# Mutating an antibody against a Fluviicola DUF1573 protein

The starting design is an antibody Fv resting across a helix and neighboring strands of a DUF1573 domain-containing protein from an unclassified Fluviicola.

Target sequence: MRENAARIKEEETREREASKNVTTLKFDKEVHDFGEIATGSENKCVFRVTNTGKFPLTIVDVGASCGCTTPKKPEKPIPPGKSDVIEVGFKPNGPGPSEKTVTIQANTEPRVSTVKVKAMVK

Starting antibody: VH: EVQLVESGGGVVQPGGSLRLSCVASGFTLSTSGMNWVRQAPGKGLEWVAFVFVDDDHKYYAESVRGRFTISRDDSKNTVFLQMDSLRPEDTAIYYCAKRLISVRRPGNFSGLGHWGQGTLVTVSS VL: QSALTQPASVSGSPGQSITISCTGTSSDIGYEGSFSWYRQHPGEAPKAIIFDNSLRPSGISNRFSGSKFGNTASLTISGLQAEDEADYYCAAKEGFPRILFGGGTKVTVL

Co-folded model of the target and the binder:
Amino acid sequence: MRENAARIKEEETREREASKNVTTLKFDKEVHDFGEIATGSENKCVFRVTNTGKFPLTIVDVGASCGCTTPKKPEKPIPPGKSDVIEVGFKPNGPGPSEKTVTIQANTEPRVSTVKVKAMVK
Amino acid sequence: EVQLVESGGGVVQPGGSLRLSCVASGFTLSTSGMNWVRQAPGKGLEWVAFVFVDDDHKYYAESVRGRFTISRDDSKNTVFLQMDSLRPEDTAIYYCAKRLISVRRPGNFSGLGHWGQGTLVTVSS
Amino acid sequence: QSALTQPASVSGSPGQSITISCTGTSSDIGYEGSFSWYRQHPGEAPKAIIFDNSLRPSGISNRFSGSKFGNTASLTISGLQAEDEADYYCAAKEGFPRILFGGGTKVTVL
Repeated sequence: MRENAARIKEEETREREASKNVTTLKFDKEVHDFGEIATGSENKCVFRVTNTGKFPLTIVDVGASCGCTTPKKPEKPIPPGKSDVIEVGFKPNGPGPSEKTVTIQANTEPRVSTVKVKAMVK
Repeated sequence: EVQLVESGGGVVQPGGSLRLSCVASGFTLSTSGMNWVRQAPGKGLEWVAFVFVDDDHKYYAESVRGRFTISRDDSKNTVFLQMDSLRPEDTAIYYCAKRLISVRRPGNFSGLGHWGQGTLVTVSS
Repeated sequence: QSALTQPASVSGSPGQSITISCTGTSSDIGYEGSFSWYRQHPGEAPKAIIFDNSLRPSGISNRFSGSKFGNTASLTISGLQAEDEADYYCAAKEGFPRILFGGGTKVTVL
């Protein structure tokens, strides 16, 4: 009964706390190229994000430009100087060149970062 | 505790303009993306527009692209929808809704957690 | 164009359980997409009742449950009560940040 309510309240608290302390981040790369891949294949990559500032880094939200691309963010704040990964799954729907954007909200300035996945789908 | 209050609806002629406002309280606008969703009389829900946590990330439904402009004023904790070149099919109740962030699910959409009461826009001659 | 299909109406007697289906017909519904559900009483704004396929917001009765199998989400209302008579909409992401709604289901309590 209260499990669902507790999880939602926890997320709202996390949002408020993230707005108070601003840090900085750096990704290991901004684009991941899968090369040639087949339509319907299941592909995965990671973007390593490092907290380069002085406050815990919270990845507040992630979103992809299509449903074929499934980002997964870290659940817990990343301590100063530490790293974690944003996993990205990609299952292309049809042939041709493909490029999809992953939009990342964090307690950073700017608050929004983007990374991309691309491929030539056969 | 989270509250969204829309205003600015009214009756206008086709080709006219209206500006809707959504005043947020109980959270800081810069921490959450905000949506406009509309509902024509007797019809279902239709997503209209979204502005993310900064003003550089704005998105629109194809039906309104080029005619509607979403914007935000963080100092007033307010989101706006500027509606130009209005058509009779734009007649609807317009709702402001707060995006709720997914905790663990792929796809990162958990829903629209908070909705305002809506403001009615009627476009008729 | 919307790709989420819901039945137009569902009915049940007080105390029974009903289930509303919501099926995505487009590959644009996410790889492991999340569905949400909204209840709308006449003259009122929609209210979220299910997030992330199965999570209930604070204040939503445990009589409401959500699930997902493949491309189909289900909302189940157990112990049906008169106050459950309303319109119900499912929603899913069509690609950040676009939201795709179902056509809505009118629930009638007999």

Numbering runs sequentially along each chain. Below, antibody residues carry a heavy-chain or light-chain label, and unlabeled residues are the target's.

Heavy-chain Lys98 and Arg99 form salt bridges with Glu15 and Asp61, while heavy-chain Phe52 covers Thr103, Gln105 and Val112. Light-chain Phe51 meets Ile8 on the helix, and light-chain Phe96 makes a backbone hydrogen bond with Ala64.

All structures and binding changes here are computed, and none has been confirmed by measurement. Each variant is built on, and compared with, the best design so far.

## Heavy-chain T31F

In CDR-H1, heavy-chain Thr31 touches Ser19 and hydrogen-bonds to Gln105 through its backbone. Does phenylalanine weaken or strengthen the association?

It weakens it sharply in the prediction, leaving no reliable binding arrangement. The ring may be hard to accommodate in this setting, and the starting design stays.

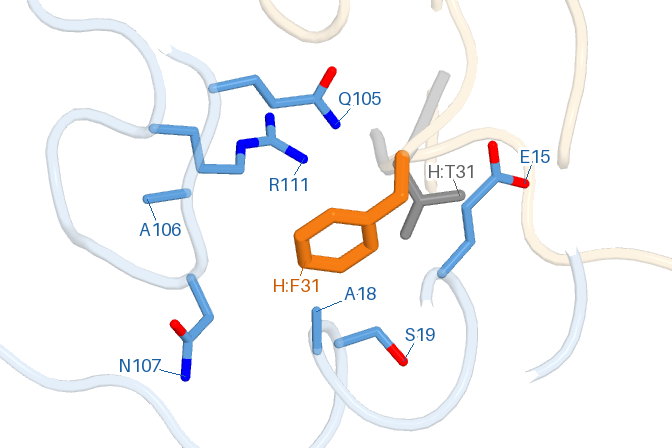
Heavy-chain T31F near Ser19 and Gln105, with the old side chain gray, the new one orange and target residues blue. Here and below, any dashes link polar atoms that lie close in one sampled model; the discussion ignores those that don't recur across predictions.

## Heavy-chain N108W

Heavy-chain Asn108, in CDR-H3, lies against Val62. Does tryptophan affect binding?

It doesn't appear to in the model, so it is not kept. The ring meets Thr70 instead, apparently trading one contact for another.

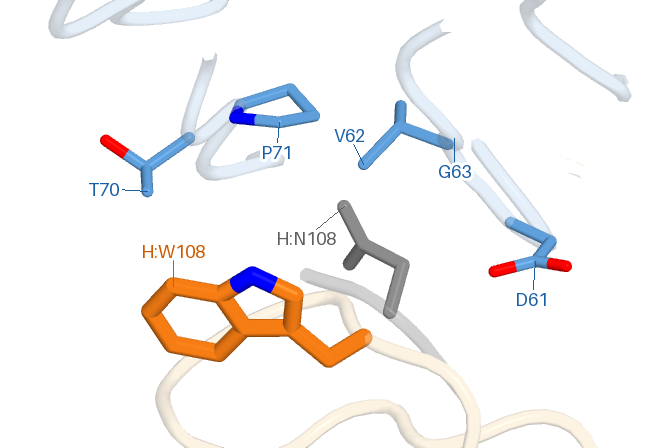
Heavy-chain N108W with Val62 and Thr70.

## Heavy-chain F52N/R99K and light-chain L55D

Heavy-chain Phe52 covers the strands around Gln105, heavy-chain Arg99 pairs with Asp61, and light-chain Leu55 touches Asn4. What is the expected effect of replacing all three?

Binding is expected to diminish greatly, and the complex cannot be placed with confidence. Losing the aromatic cover is a plausible cause, though the mutations cannot be separated.

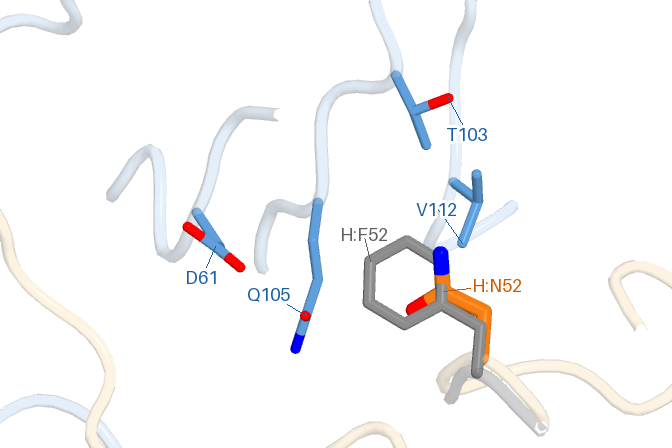
Heavy-chain F52N with Thr103, Gln105 and Val112.

## Heavy-chain D54Q

Heavy-chain Asp54, in CDR-H2, only grazes Val112. What does the longer, neutral glutamine do to affinity?

It lowers predicted affinity steeply, and no dependable pose emerges. So slight a contact doesn't explain the loss.

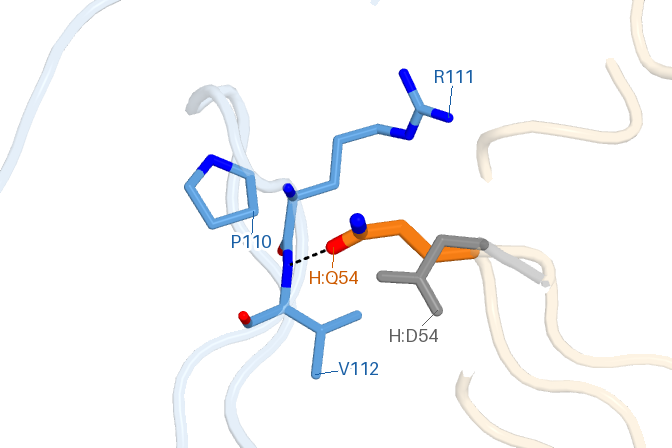
Heavy-chain D54Q near Arg111 and Val112.

## Heavy-chain R104S

Heavy-chain Arg104 sits close to Arg7, another positive charge. Does serine strengthen binding?

No, predicted binding stays about the same, and arginine remains. Serine hardly reaches Arg7, while heavy-chain Val103 now touches it and heavy-chain Gly107 gains a backbone hydrogen bond with Val62. The repulsion seems to cost little.

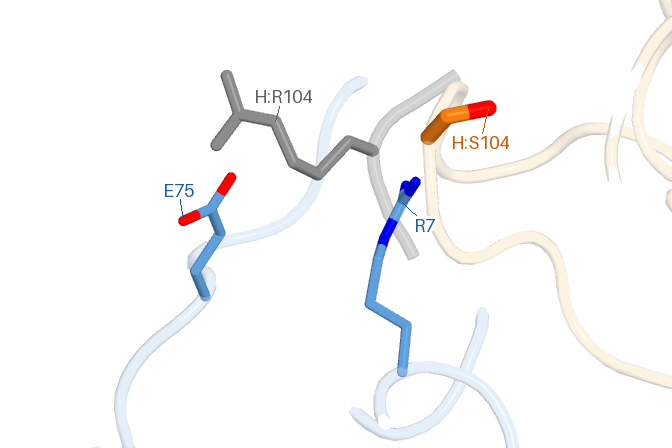
Heavy-chain R104S with Arg7 and Glu75.

## Heavy-chain V103F and light-chain L55D

Both positions face the helix, with heavy-chain Val103 against Glu11 and light-chain Leu55 against Asn4. Does this pair weaken or strengthen the association?

It strengthens the modelled association, making this the best design so far. The phenylalanine spans Glu11, Arg14 and Val60, and the aspartate forms a salt bridge with Arg7. Heavy-chain Ser102 gains hydrogen bonds to Arg7 and Lys73, and light-chain Glu32 pairs with Lys72. Broader packing and complementary charge may both contribute.

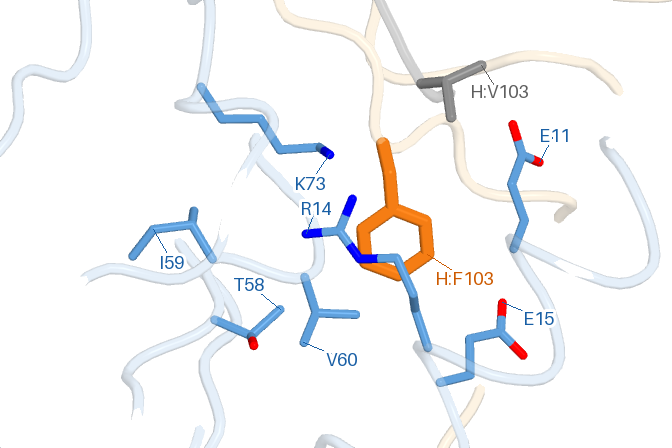
Heavy-chain V103F with Glu11, Arg14 and Val60.

## Heavy-chain F52I and light-chain G30A

Heavy-chain Phe52 lies across Thr103, Gln105 and Val112, while light-chain Gly30 brushes Gly67. Do isoleucine and alanine affect binding?

They seem to: predicted binding weakens. Alanine still only brushes Gly67, and isoleucine keeps Gln105 and Val112 but loses Thr103. Despite new contacts elsewhere, a branched side chain may cover these strands less well than a flat ring.

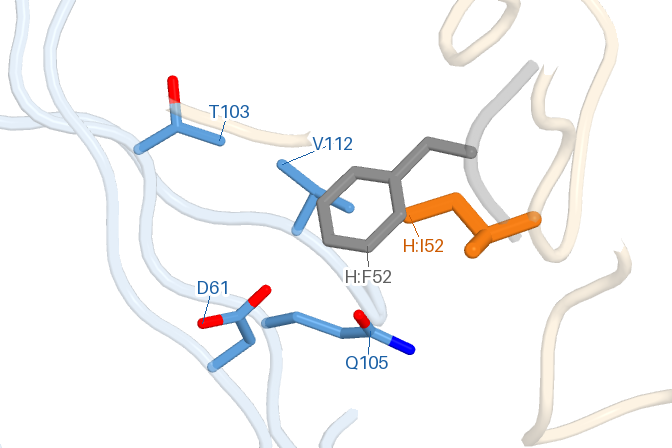
Heavy-chain F52I with Thr103, Gln105 and Val112.

## Heavy-chain H57Y and light-chain E32D

Heavy-chain His57 touches Val112, and light-chain Glu32 forms a salt bridge with Lys72. What should we expect from enlarging the first and shortening the second?

Binding is expected to fall sharply, with no trustworthy pose. Tyrosine might crowd the strand, or aspartate might fall short of Lys72.

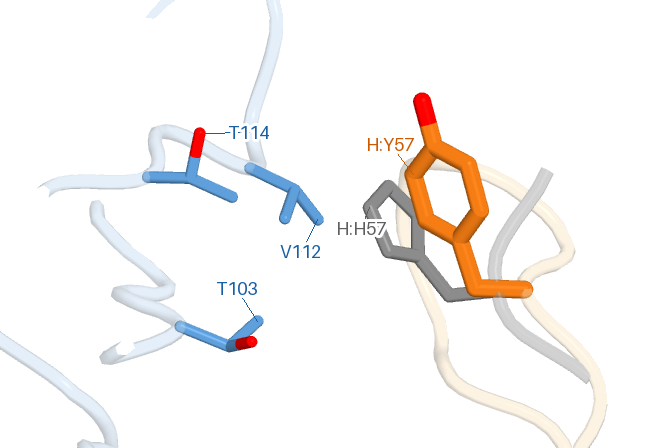
Heavy-chain H57Y near Val112 and Thr114, with the variant laid onto the earlier design's pose.

## Heavy-chain F52N and light-chain Y31F

Heavy-chain Phe52 still covers its strand patch. Light-chain Tyr31 now touches Phe90 and Lys91 and hydrogen-bonds to the Phe90 backbone. What do these mutations do to affinity?

They lower it greatly in the prediction, and the pose becomes uncertain. Both variants carrying heavy-chain F52N fare this way, which casts suspicion on it, although removing the tyrosine hydroxyl could also matter.

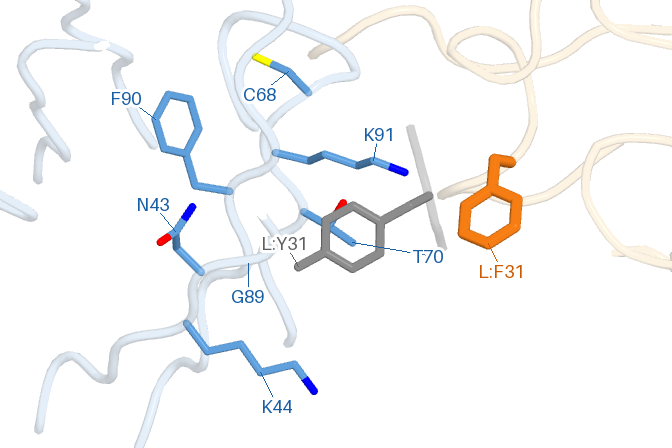
Light-chain Y31F near Phe90 and Lys91, with the variant laid onto the earlier design's pose.

## Heavy-chain I101V

Heavy-chain Ile101, in CDR-H3, rests against Val60 and Asp61. Does trimming it to valine strengthen binding?

Yes, predicted binding strengthens, and the mutation is carried forward. Valine touches Glu15 and Asp61, heavy-chain Leu100 reaches Ile8 and Glu11, and heavy-chain Ser110 hydrogen-bonds to Arg7. The smaller side chain may let the loop settle against the helix.

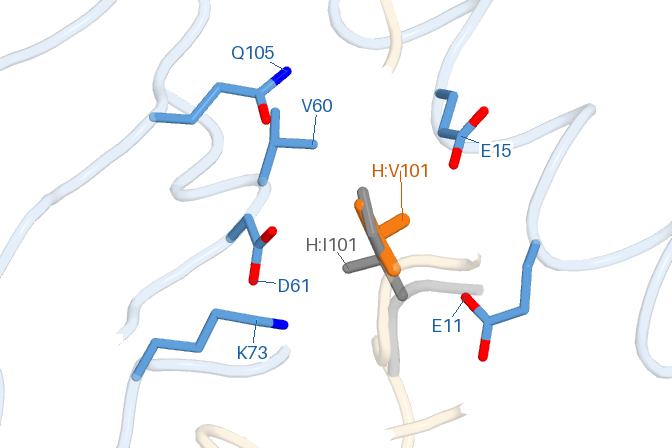
Heavy-chain I101V with Glu15, Val60 and Asp61.

## Heavy-chain L29F/T31F/P106D

Heavy-chain Leu29 has no lasting target contact, heavy-chain Thr31 bonds to Gln105 through its backbone, and heavy-chain Pro106 touches Lys72 and Lys73. Does this trio weaken or strengthen the association?

It strengthens the computed association and becomes the best design so far. Heavy-chain Phe31 keeps the backbone bond and nestles among Ala18, Ser19, Val60, Asn107 and Arg111. Heavy-chain Phe29 makes no steady contact, heavy-chain Asp106 touches Lys72, and heavy-chain Arg105 gains backbone bonds to Lys73 and Glu75.

Heavy-chain T31F fared badly alone in the starting design, so its fit probably depends on the accompanying or earlier mutations.

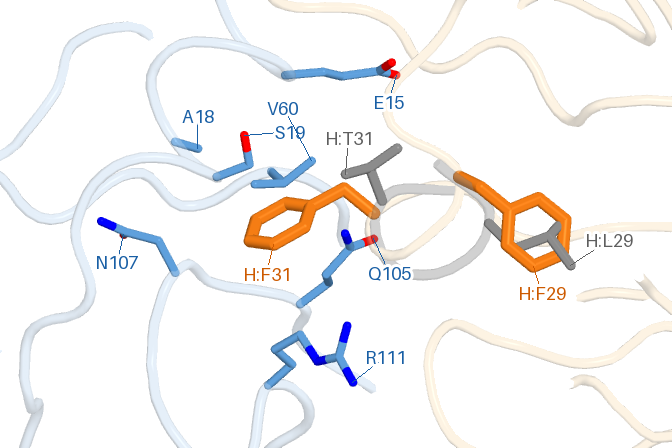
Heavy-chain T31F and L29F, with Ala18, Ser19, Val60 and Arg111.

## Heavy-chain S102D and light-chain S58R

Heavy-chain Ser102 makes a backbone hydrogen bond to Lys73, and light-chain Ser58 touches Ala5. Does adding these charges affect binding?

It seems to: modelled binding weakens greatly. The aspartate loses the bond and sits near Glu11, while the arginine still touches Ala5 but approaches Lys9. Each faces a like charge, a plausible penalty, and heavy-chain Lys98 loses its salt bridge with Glu15.

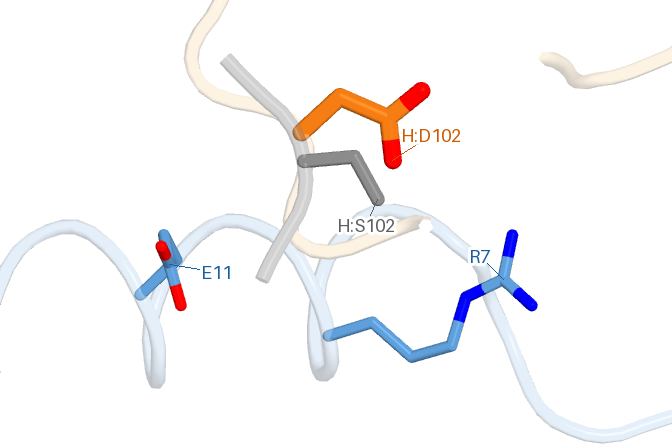
Heavy-chain S102D with Arg7 and Glu11.

## Heavy-chain H57F/R99K and light-chain Y31Q

Heavy-chain His57 meets Val112, heavy-chain Arg99 pairs with Asp61, and light-chain Tyr31 leans on Lys91. What is the expected effect of this combination?

It is expected to diminish binding. The Val112 contact and Asp61 salt bridge survive, but glutamine scarcely reaches Lys91, and heavy-chain Phe103 shifts, losing its backbone bond to Arg14. Either change could contribute.

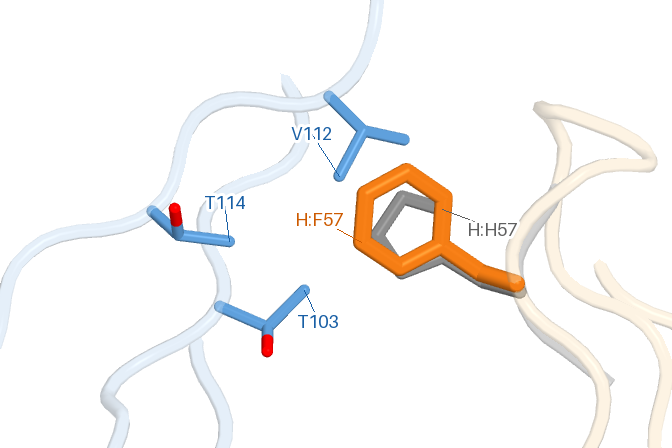
Heavy-chain H57F with Thr103, Val112 and Thr114.

## Heavy-chain S102G

Heavy-chain Ser102 holds Lys73 through its backbone. What does removing its side chain do to affinity?

It lowers predicted affinity. Glycine keeps that bond, but neighboring heavy-chain Phe103 loses its Glu11 contact and its bond to Arg14. Extra flexibility may unsettle the loop.

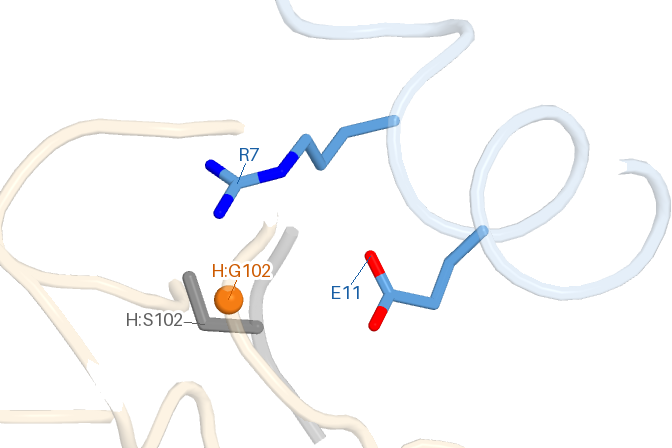
Heavy-chain S102G with Arg7 and Glu11.

## Light-chain R98Y

Light-chain Arg98, in CDR-L3, makes no consistent target contact. Does tyrosine strengthen binding?

No, computed binding stays about the same, and the mutation is not kept. Tyrosine also fails to engage the target, and contact shifts elsewhere apparently add little.

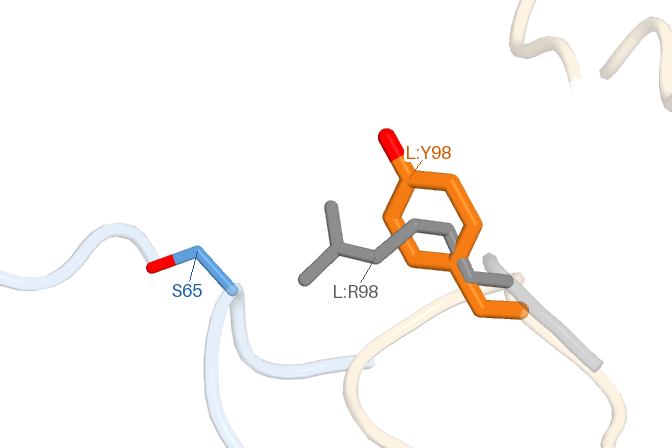
Light-chain R98Y near Ser65.

## Heavy-chain V101K/R105K

Heavy-chain Val101 touches Asp61, while heavy-chain Arg105 lies along Lys72, Lys73 and Glu75, hydrogen-bonding to the last two. Do two lysines weaken or strengthen the association?

They weaken it markedly in the model. Heavy-chain Lys101 pairs with Glu15, but heavy-chain Lys98 loses that partner, and heavy-chain Lys105 only skims Lys72. The variant seems to swap one salt bridge for another while giving up its grip around Lys73.

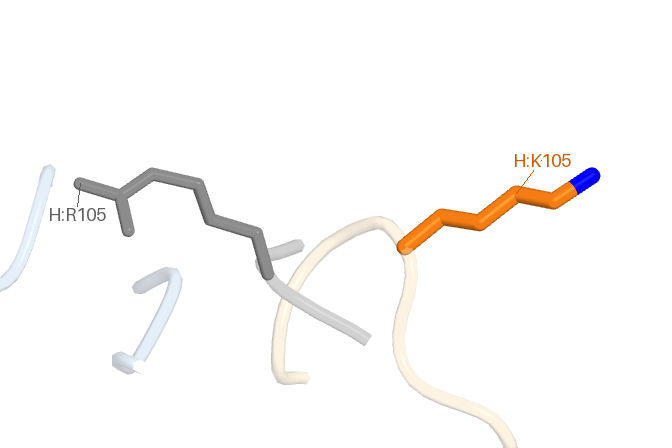
Heavy-chain R105K, with the old binder laid onto the new pose and no target residue close enough to draw.

## Heavy-chain F31V/R104Y

Heavy-chain Phe31 sits among Ala18, Ser19, Val60, Asn107 and Arg111, and heavy-chain Arg104 lies against Arg7. Do valine and tyrosine affect binding?

They seem to: predicted binding weakens. Tyrosine touches Arg7 and Ile8. Valine keeps the Gln105 backbone bond but otherwise meets only Glu15 and Ser19, and the heavy-chain Lys98 salt bridge disappears. Lost ring packing is a plausible cause, though this variant doesn't isolate it.

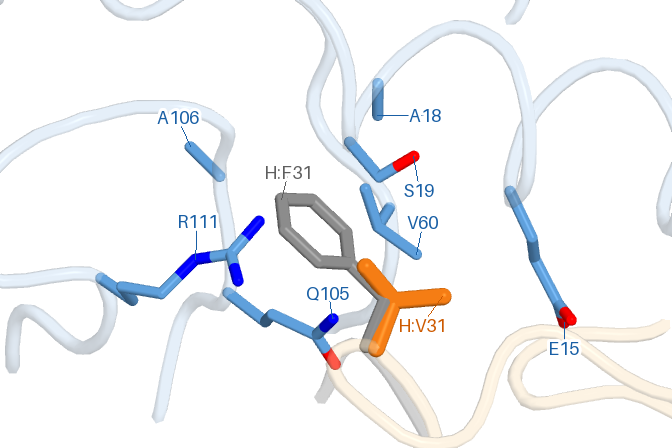
Heavy-chain F31V with Glu15, Ser19, Val60 and Arg111.

## What this target wants from a binder

The best design overall carries heavy-chain L29F/T31F/I101V/V103F/P106D and light-chain L55D. It is predicted to bind far better than the starting design, with a confidently modelled interface.

Final antibody: VH: EVQLVESGGGVVQPGGSLRLSCVASGFTFSFSGMNWVRQAPGKGLEWVAFVFVDDDHKYYAESVRGRFTISRDDSKNTVFLQMDSLRPEDTAIYYCAKRLVSFRRDGNFSGLGHWGQGTLVTVSS VL: QSALTQPASVSGSPGQSITISCTGTSSDIGYEGSFSWYRQHPGEAPKAIIFDNSDRPSGISNRFSGSKFGNTASLTISGLQAEDEADYYCAAKEGFPRILFGGGTKVTVL

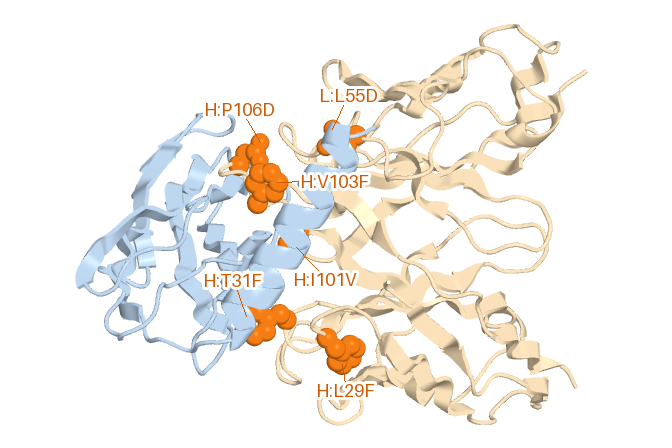
The final complex, with the target pale blue, the binder pale orange and side chains that differ from the start as orange spheres.

The predictions favor aromatic rings at heavy-chain 52 over Thr103, Gln105 and Val112, at heavy-chain 103 against the helix and, in this final setting, at heavy-chain 31 between helix and strands. Heavy-chain 101 does best with a compact valine.

They also favor complementary charges: heavy-chain Lys98 and Arg99 facing Glu15 and Asp61, and light-chain Asp52 and Asp55 facing Arg7. Heavy-chain Ser102 and Arg105 hold the backbone around Lys73, while light-chain Tyr31 and Phe96 meet Lys91 and Ala64.

The predictions argue against glycine at heavy-chain 102 and glutamine at heavy-chain 54. With less certainty, since these mutations came in combination, they also discourage removing the interface rings, placing new like charges near Glu11 or Lys9, and disturbing the Glu15 salt bridge.